The surface that the binder came to cover on its target, a CENP-V/GFA domain-containing protein from Pseudomonadota, spans strands, loops and helices, and mixes nonpolar side chains with polar and charged ones. The binder was a helical minibinder of 83 residues. All structures and binding outcomes here were computed predictions, not measurements.

Target sequence: MIKSDDTTDNEITGRCYCGATTIRATRQPMTIAYCHCADCRRVTGAPVAAFAAFDAAAVTFTPDAGQKVTATPGVERTFCGNCGSPISGRYDYLPGQVYIPVGVLEQANRLAPRLHAHASQRLTWLHIEDDLQRFDASSRVQLLKAQNRQT

Starting binder: QLTAQQLADIGFLLHFAAMAAIEGGGDITKEEAIEEIEEAIELMEDAVRQLREIGTPEARFSVRIQREMLEYLRRKLRELRSQ

This is the structural model for those sequences.
């Protein structure tokens, strides 16, 4: 159950499956994305992941973000130690940011992804119909360069 | 004209593309990776400039985050060039 006194403004809340870890964010996420990469699939166990990126200073995990896992250098992930829900991800190359799966956030219906990352790694049977931009590393740089020029 | 949210999304995508090039995601050479990172930095610097012109609290917050990401990319670019 969401605590009512903190959910009436820009606040975003969440919890793991069992409720032992709760999440509170006082700012909206900076971006929300689908990620089709194999690593995201292995971390979540889902055919595609959806993550919201937050300013780390605006996010509080109670009592903490859970158990830390560092299987890849420079990438720290946390999971609830009681139920296993993935809670957060931090990356050396993304300083000051924390990534939270949309699925543990109470406002998930209002946190729709705005883009697809690593689209070429999509499972061939997974079809998501939308008009969102689909990106891979090299083609994305050129596409964003063209979009930026139109300003 | 781009909104602060669109510029923030662009900055994150450019940073992810550059990191993929740094980590060797895909079949590219060191020289191609350097070029992709240089282009990403240039485009991110342009996005930061536009965010500063918008000047809202949301835009200023995004400038802070993207400047940190740029600093990291510049360090990695220097490392690649010295190999």
């Amino acid at each position: 159950m969401i605590k009512s006194d903190d959910t009436t403004d820009n606040e975003i809340t969440g919890r793991c499956y069992c409720g032992a870890t709760t999440i509170r964010a006082t700012r909206q996420p900076m971006t929300i994305a689908y990620c089709h990469c194999a690593d995201c699939r292995r971390v979540t166990g889902a055919p595609v992941a959806a993550f919201a990126a937050f300013d780390a200073a605006a996010v509080t995990f109670t009592p903490d973000a859970g158990q830390k896992v560092t299987a890849t250098p420079g990438v720290e992930r946390t999971f609830c130690g009681n139920c296993g829900s993935p809670i957060s991800g931090r990356y050396d190359y993304l300083p000051g940011q924390v990534y939270i799966p949309v699925g543990v956030l109470e406002q998930a219906n209002r946190l729709a992804p705005r883009l697809h990352a690593h689209a070429s790694q999509r499972l061939t049977w997974l079809h998501i119909e939308d008009d969102l931009q689909r990106f891979d590393a090299s083609s994305r740089v050129q596409l964003l360069k063209a979009q930026n020029r139109q300003t | 004209q781009l909104t602060a949210q669109q510029l923030a999304d662009i900055g994150f995508l450019l940073h992810f593309a550059a990191m993929a090039a740094i980590e060797g995601g895909g079949d590219i050479t060191k020289e191609e990776a350097i070029e992709e990172i240089e282009e990403a930095i240039e485009l991110m610097e342009d996005a930061v400039r536009q965010l500063r012109e918008i000047g809202t609290p949301e835009a200023r917050f995004s400038v802070r985050i993207q400047r940190e990401m740029l600093e990291y990319l510049r360090r990695k670019l220097r490392e690649l060039r010295s190999q």

The starting design could not be placed reliably on the target. Each round made one or more substitutions in the best design so far and was judged against it.

Round 1 tried L13F+F61R+E68R, and predicted affinity was essentially unaltered. The variant did take up a position, with F13 in helix 1 lying against target F135, D136 and S139. In helix 3, R61 formed a salt bridge with target D55 but sat near the like charge of target R27, while R68 grazed target P95. Attraction and repulsion may have partly cancelled. The starting design stayed.

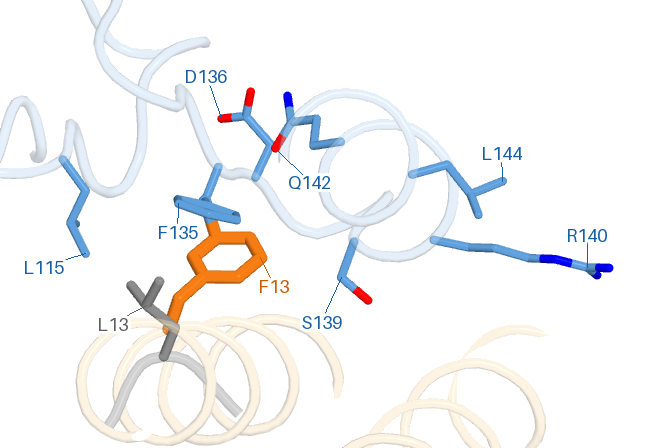
L13F near target F135, D136 and S139, with the old side chain gray, the new one orange and target residues blue. In every panel, a dashed line is a polar contact in that particular model; some don't hold up in repeat predictions, and the text doesn't count them.

In round 2, the modelled L14Q variant bound about as favorably as the best design so far. Replacing leucine with a polar amide in helix 1 gave only a glancing contact with target F135, and the change was dropped.

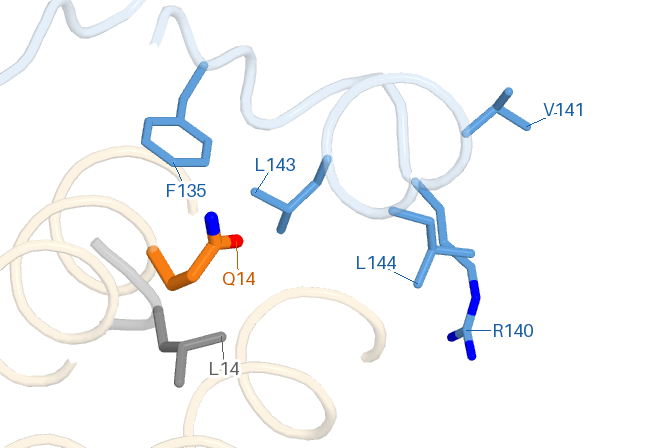
L14Q with target F135, R140 and L144.

Introduced in round 3, G26D left the expected affinity much the same. It put a carboxylate on a flexible binder loop, but the binder still had no settled position, so there were no contacts to interpret. It was not retained.

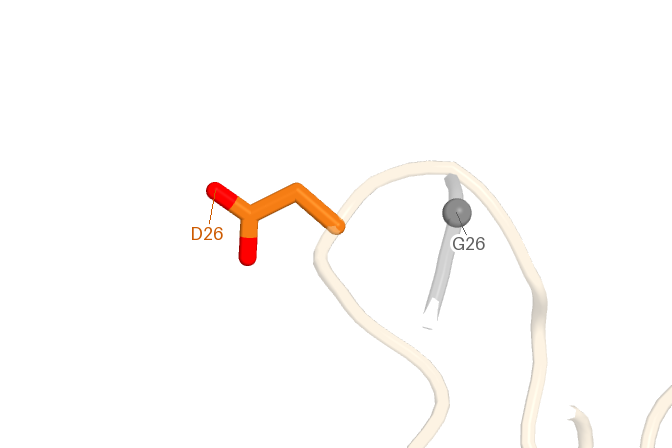
G26D, with the old binder laid onto the new pose and no target residue near enough to draw.

With D9T+F12H+L14Y in round 4, the computed interaction was largely unaffected. Along helix 1, T9 hydrogen-bonded to target T31 and leaned on target R114, while H12 met target M30 and T31 and hydrogen-bonded to target Q97. Binder Y14 only brushed target L144, K145 and N148. These plausible contacts brought no clear advantage, and the starting design remained.

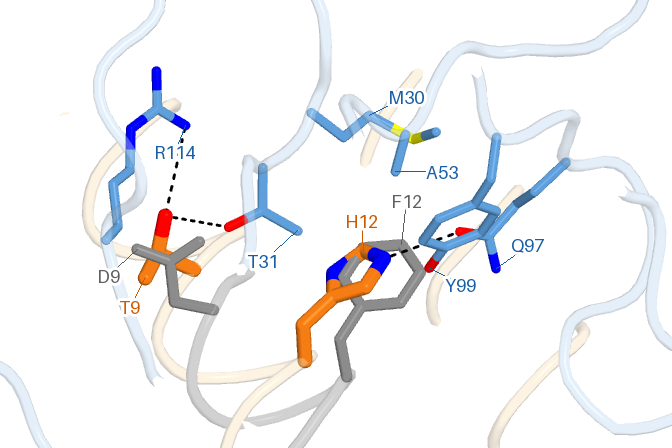
F12H and D9T among target M30, T31, Q97 and R114.

Round 5 tried L14F+A17R+Y72Q, and binding held steady, per the model. Helix 1 gained a ring and a positive charge while helix 3 lost a ring, yet the binder remained unplaced. None of these was carried forward.

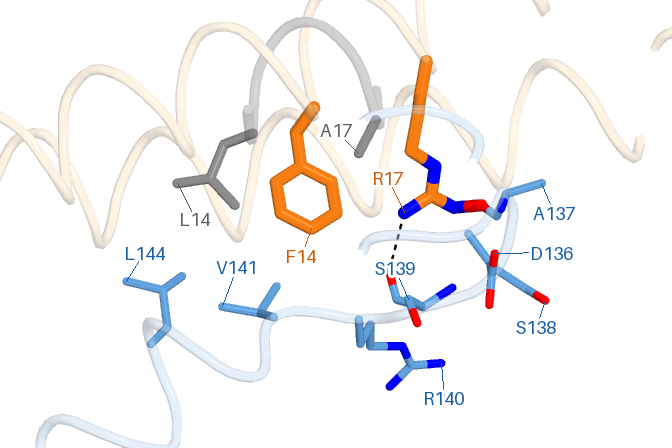
A17R and L14F near target D136, R140 and L144.

In round 6, I10L+L14Y+G25E was predicted to perform far better than the best design so far. The binder now had a defined position. E25, in the loop after helix 1, hydrogen-bonded to target H118, S120 and Q121 and rested against the histidine and glutamine. A carboxylate suits such a cluster of hydrogen-bond donors, which glycine has no side chain to reach. In helix 1, Y14 lay against the ring of target F135, while L10 found no lasting partner.

It is tempting to credit E25, but the substitutions arrived together, and their shares cannot be separated. All three were carried forward.

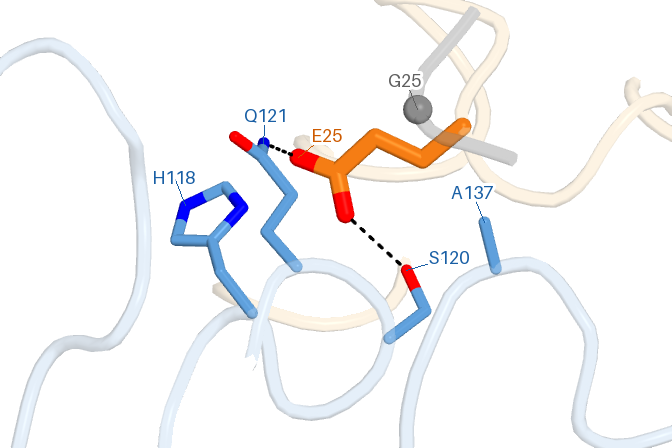
G25E beside target H118, S120 and Q121, with the old binder laid onto the new pose.

Predicted affinity for E23L, in round 7, was about unchanged. Glutamate and leucine at this helix 1 position both merely skimmed target H118, which may explain why the charge mattered little. Elsewhere, binder Y72 gained contact with target D92, and binder M69 left target L94. Glutamate stayed.

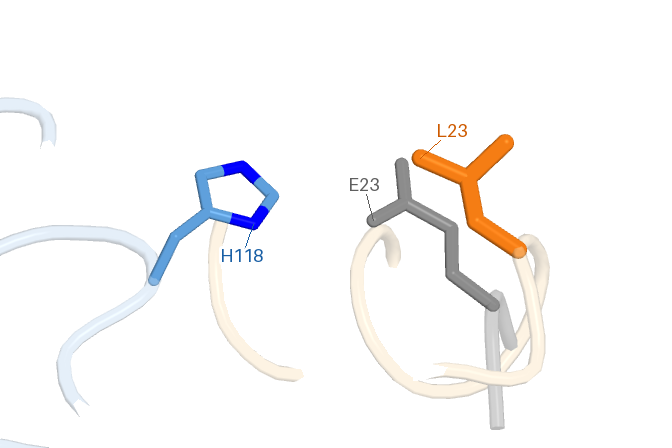
E23L next to target H118.

In round 8, the modelled F61V variant bound more favorably than the best design so far. The phenylalanine in helix 3 had touched target M30 and D55, and the smaller valine kept the contact with D55. Along the same helix, R64 gained a salt bridge to target D55, I65 reached target G96, and Y72 reached target D92. Binder F16 and M69 lost touch with target Y99 and L94, respectively. Removing a bulky ring may have let helix 3 settle more closely, and V61 was kept.

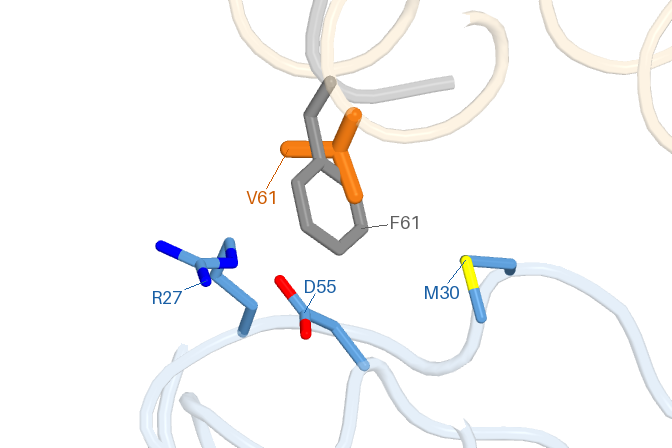
F61V with target R27, M30 and D55.

Introduced again in round 9, G26D gave an improved predicted affinity. Where glycine had made no lasting contact, aspartate hydrogen-bonded to target S120, already a partner of binder E25. Binder F16 also regained target Y99. The substitution that did nothing in round 3 probably helped now because the loop was held beside a suitable donor. D26 was carried forward.

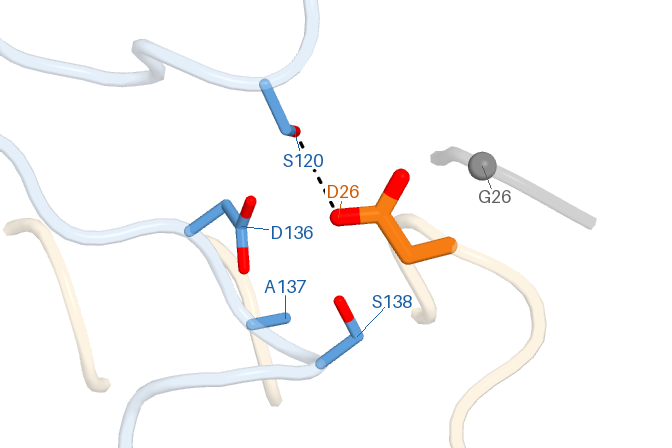
G26D near target S120, D136, A137 and S138.

With F16V in round 10, the computed interaction suffered. The phenylalanine had reached from helix 1 into a hydrophobic patch formed by target L94, Y99, L115 and A117, whereas valine made no persistent contact. Nearby, binder F12 traded target M30 and Q97 for Y99, and binder Q5 lost its bond to the target M30 backbone. The exchange that helped at binder position 61 apparently left this patch unfilled, so F16 stayed.

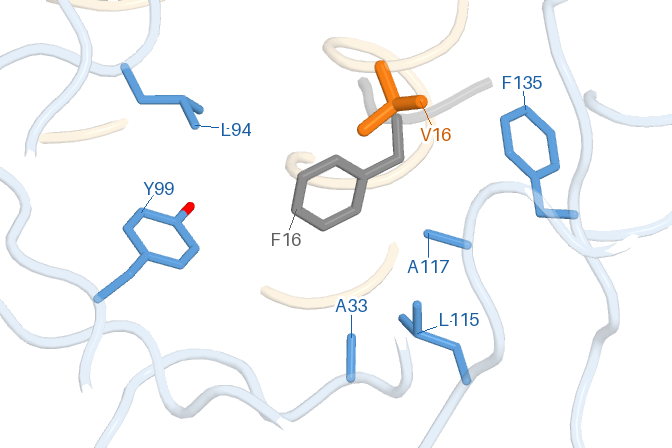
F16V facing target L94, Y99, L115 and A117.

Round 11 tried Q5V+A17Q+L43M, and binding dropped, per the model. Early in helix 1, Q5 had hydrogen-bonded to target R114 and the backbone of target M30. Valine still touched R114, but its side chain could make neither bond. Farther along, Q17 met target F135 and hydrogen-bonded to target R140, which alanine had only grazed. In helix 2, M43 scarcely reached target L144, where leucine had rested, and E36 lost contact with target R140. The losses seemingly outweighed the gains, though no single substitution can be blamed. The set was discarded.

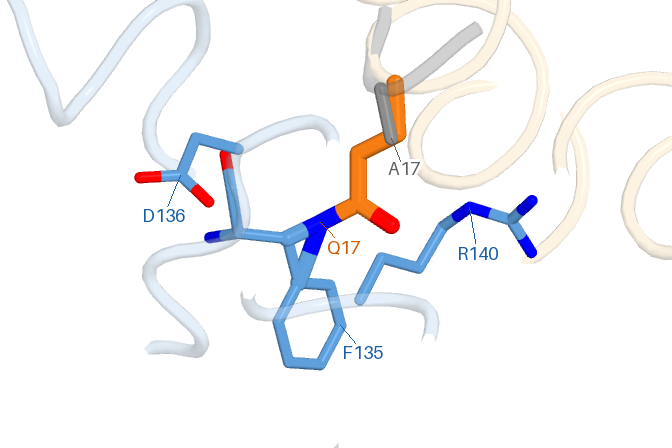
A17Q beside target F135, D136 and R140.

In round 12, D9P was predicted to perform far worse than the best design so far. Aspartate had made a hydrogen bond to target T31 and a salt bridge to target R114, while proline simply lay against the arginine. Binder Q5 also lost its hold on target M30 and R114. Proline lacks both the charge and the backbone NH that a helix uses, so it may have distorted the start of helix 1 as well as removing polar contacts. D9 was retained.

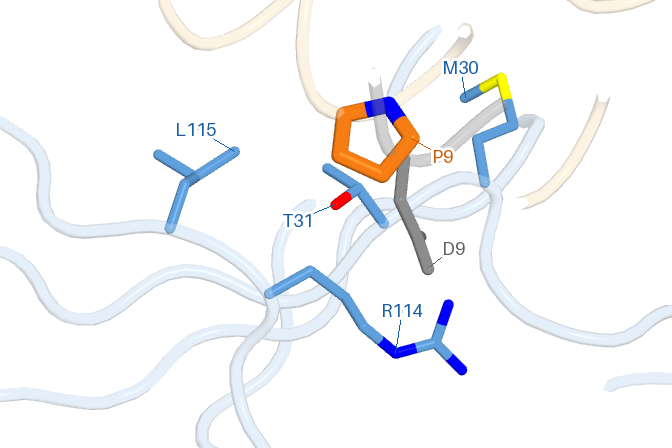
D9P with target M30, T31 and R114.

Expected affinity for E25N, in round 13, was compromised. Asparagine kept none of the loop glutamate's hydrogen bonds to target H118, S120 and Q121. Binder D26 also lost its bond to target S120, and binder F16 slipped from target Y99. This single change supported a role for E25, although it could not separate length from charge, since asparagine is both shorter and neutral. Glutamate stayed.

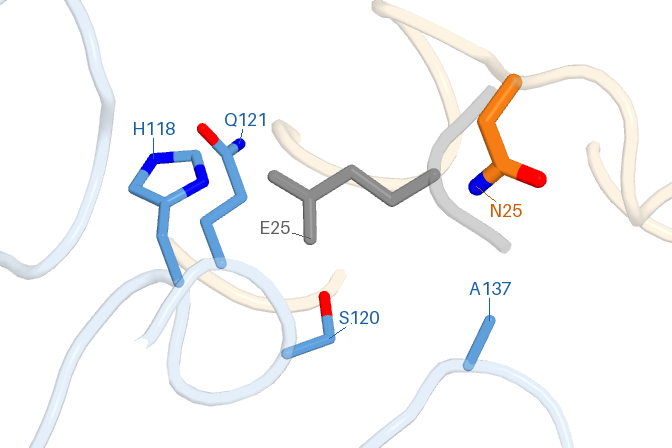
E25N near target H118, S120 and Q121.

With F12M+E36N+E68D in round 14, the modelled interaction suffered badly. In helix 1, F12 had covered target M30, T31 and Q97, and methionine kept only T31. In helix 2, E36 had lain along target R140 and V141, whereas asparagine bonded to the backbone of target A137. In helix 3, D68 touched target P95 as glutamate had. The whole binder shifted, bringing its L10 against target A146 and Q150 and loosening its E25 from target S120 and Q121. Losing the ring may have contributed, but no substitution was isolated, and none was kept.

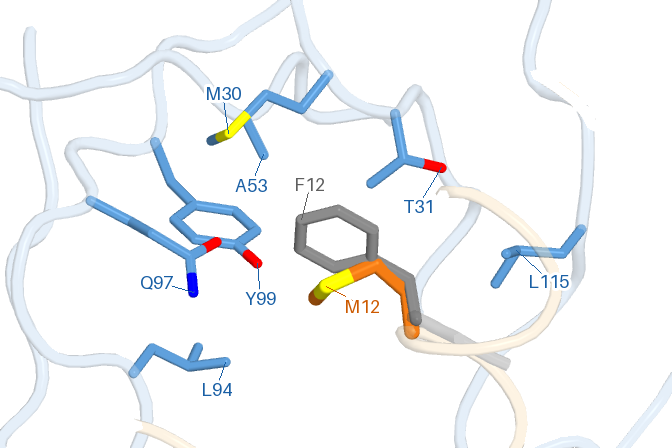
F12M among target M30, T31, Q97 and Y99.

Round 15 tried H15A, and predicted binding fell. The helix 1 histidine had hydrogen-bonded to the backbone of target Y93, while alanine only brushed target Y93 and L94. The binder shifted, its F12 moving from target M30 and Q97 to L94 and Y99, and its Q5 losing the bond to target R114. The histidine's directional bond probably helped keep the helix in register, and H15 remained.

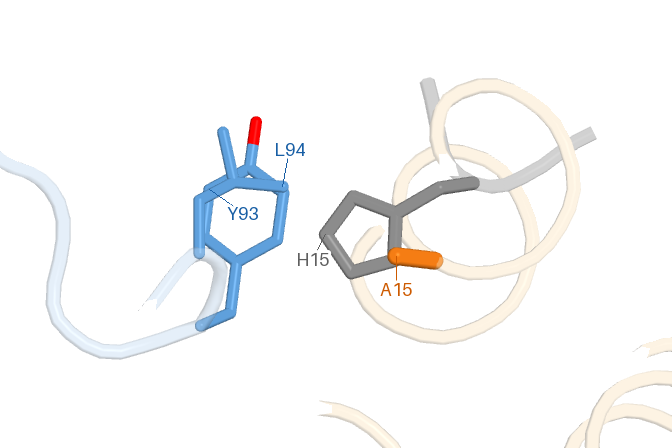
H15A beside target Y93 and L94.

In round 16, the computed L13Q+I65E+Y72H variant bound far less favorably than the best design so far. Binder L13 had nestled against target L115, Q133 and F135. In helix 3, I65 had met target M30, G96 and Q97, and Y72 had met target D92 and Y93. With all three made more polar, the binder could no longer be placed reliably. Burying polar or charged groups without partners is costly, which could explain the result, but the individual effects were unresolved. The variant was dropped.

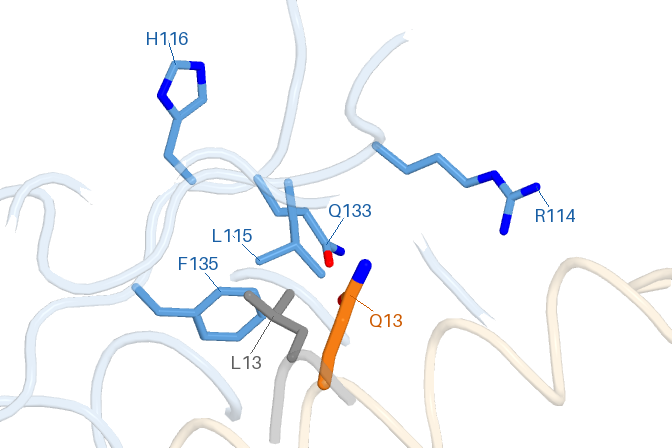
L13Q with target L115, Q133 and F135.

Introduced in round 17, Y72L gave a severely reduced predicted affinity. Tyrosine had spanned target D92 and Y93, whereas leucine reached only Y93, and binder E36 lost contact with target R140. A broad aromatic side chain may fit this target loop better than a branched one, although such modest contact changes do not fully explain so large a loss. Y72 stayed.

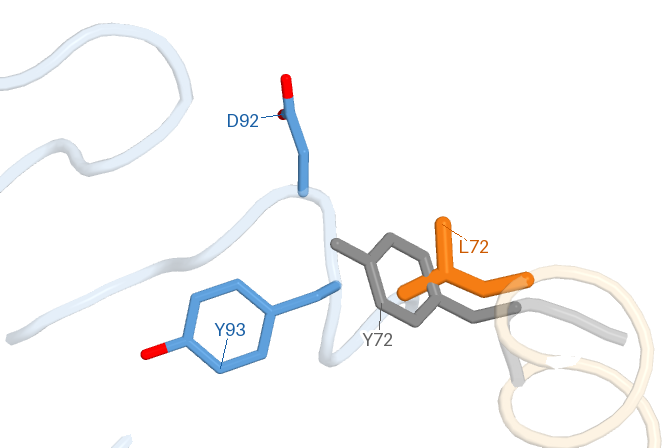
Y72L next to target D92 and Y93.

The best design overall was the one from round 9, carrying I10L+L14Y+G25E+G26D+F61V. It had a confidently modelled interface and was predicted to bind far better than the starting design.

Final binder: QLTAQQLADLGFLYHFAAMAAIEGEDDITKEEAIEEIEEAIELMEDAVRQLREIGTPEARVSVRIQREMLEYLRRKLRELRSQ

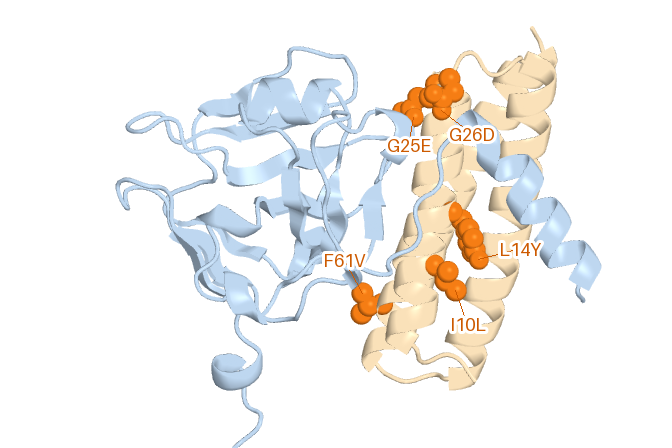
The final complex, with the target pale blue, the binder pale orange and side chains that differ from the start as orange spheres.

Taken together, the predictions favored a binder with a hydrophobic center on helix 1: F16 in the patch of target L94, Y99, L115 and A117, F12 over target M30, and L13 against target L115 and F135. The evidence was clearest for F16, since the other two changed only in combinations. Around that center, they favored polar side chains with specific partners: D9 and probably Q5 toward target R114, H15 toward the backbone of target Y93, and the acidic loop pair E25 and D26 toward the donors around target S120.

On helix 3, the preference was for a compact valine at position 61, which touched both target M30 and D55 in the final complex, and for tyrosine at 72. Between them, R64 paired with target D55 and I65 lay near target G96. Helix 2 met the target's stretch from R140 to K145 through E35, E36, E39 and L43, none of which was tested alone. The predictions argued against putting proline at binder position 9, trimming the rings at 15, 16 or 72, replacing E25 with a short neutral side chain, or making several hydrophobic contacts polar at once.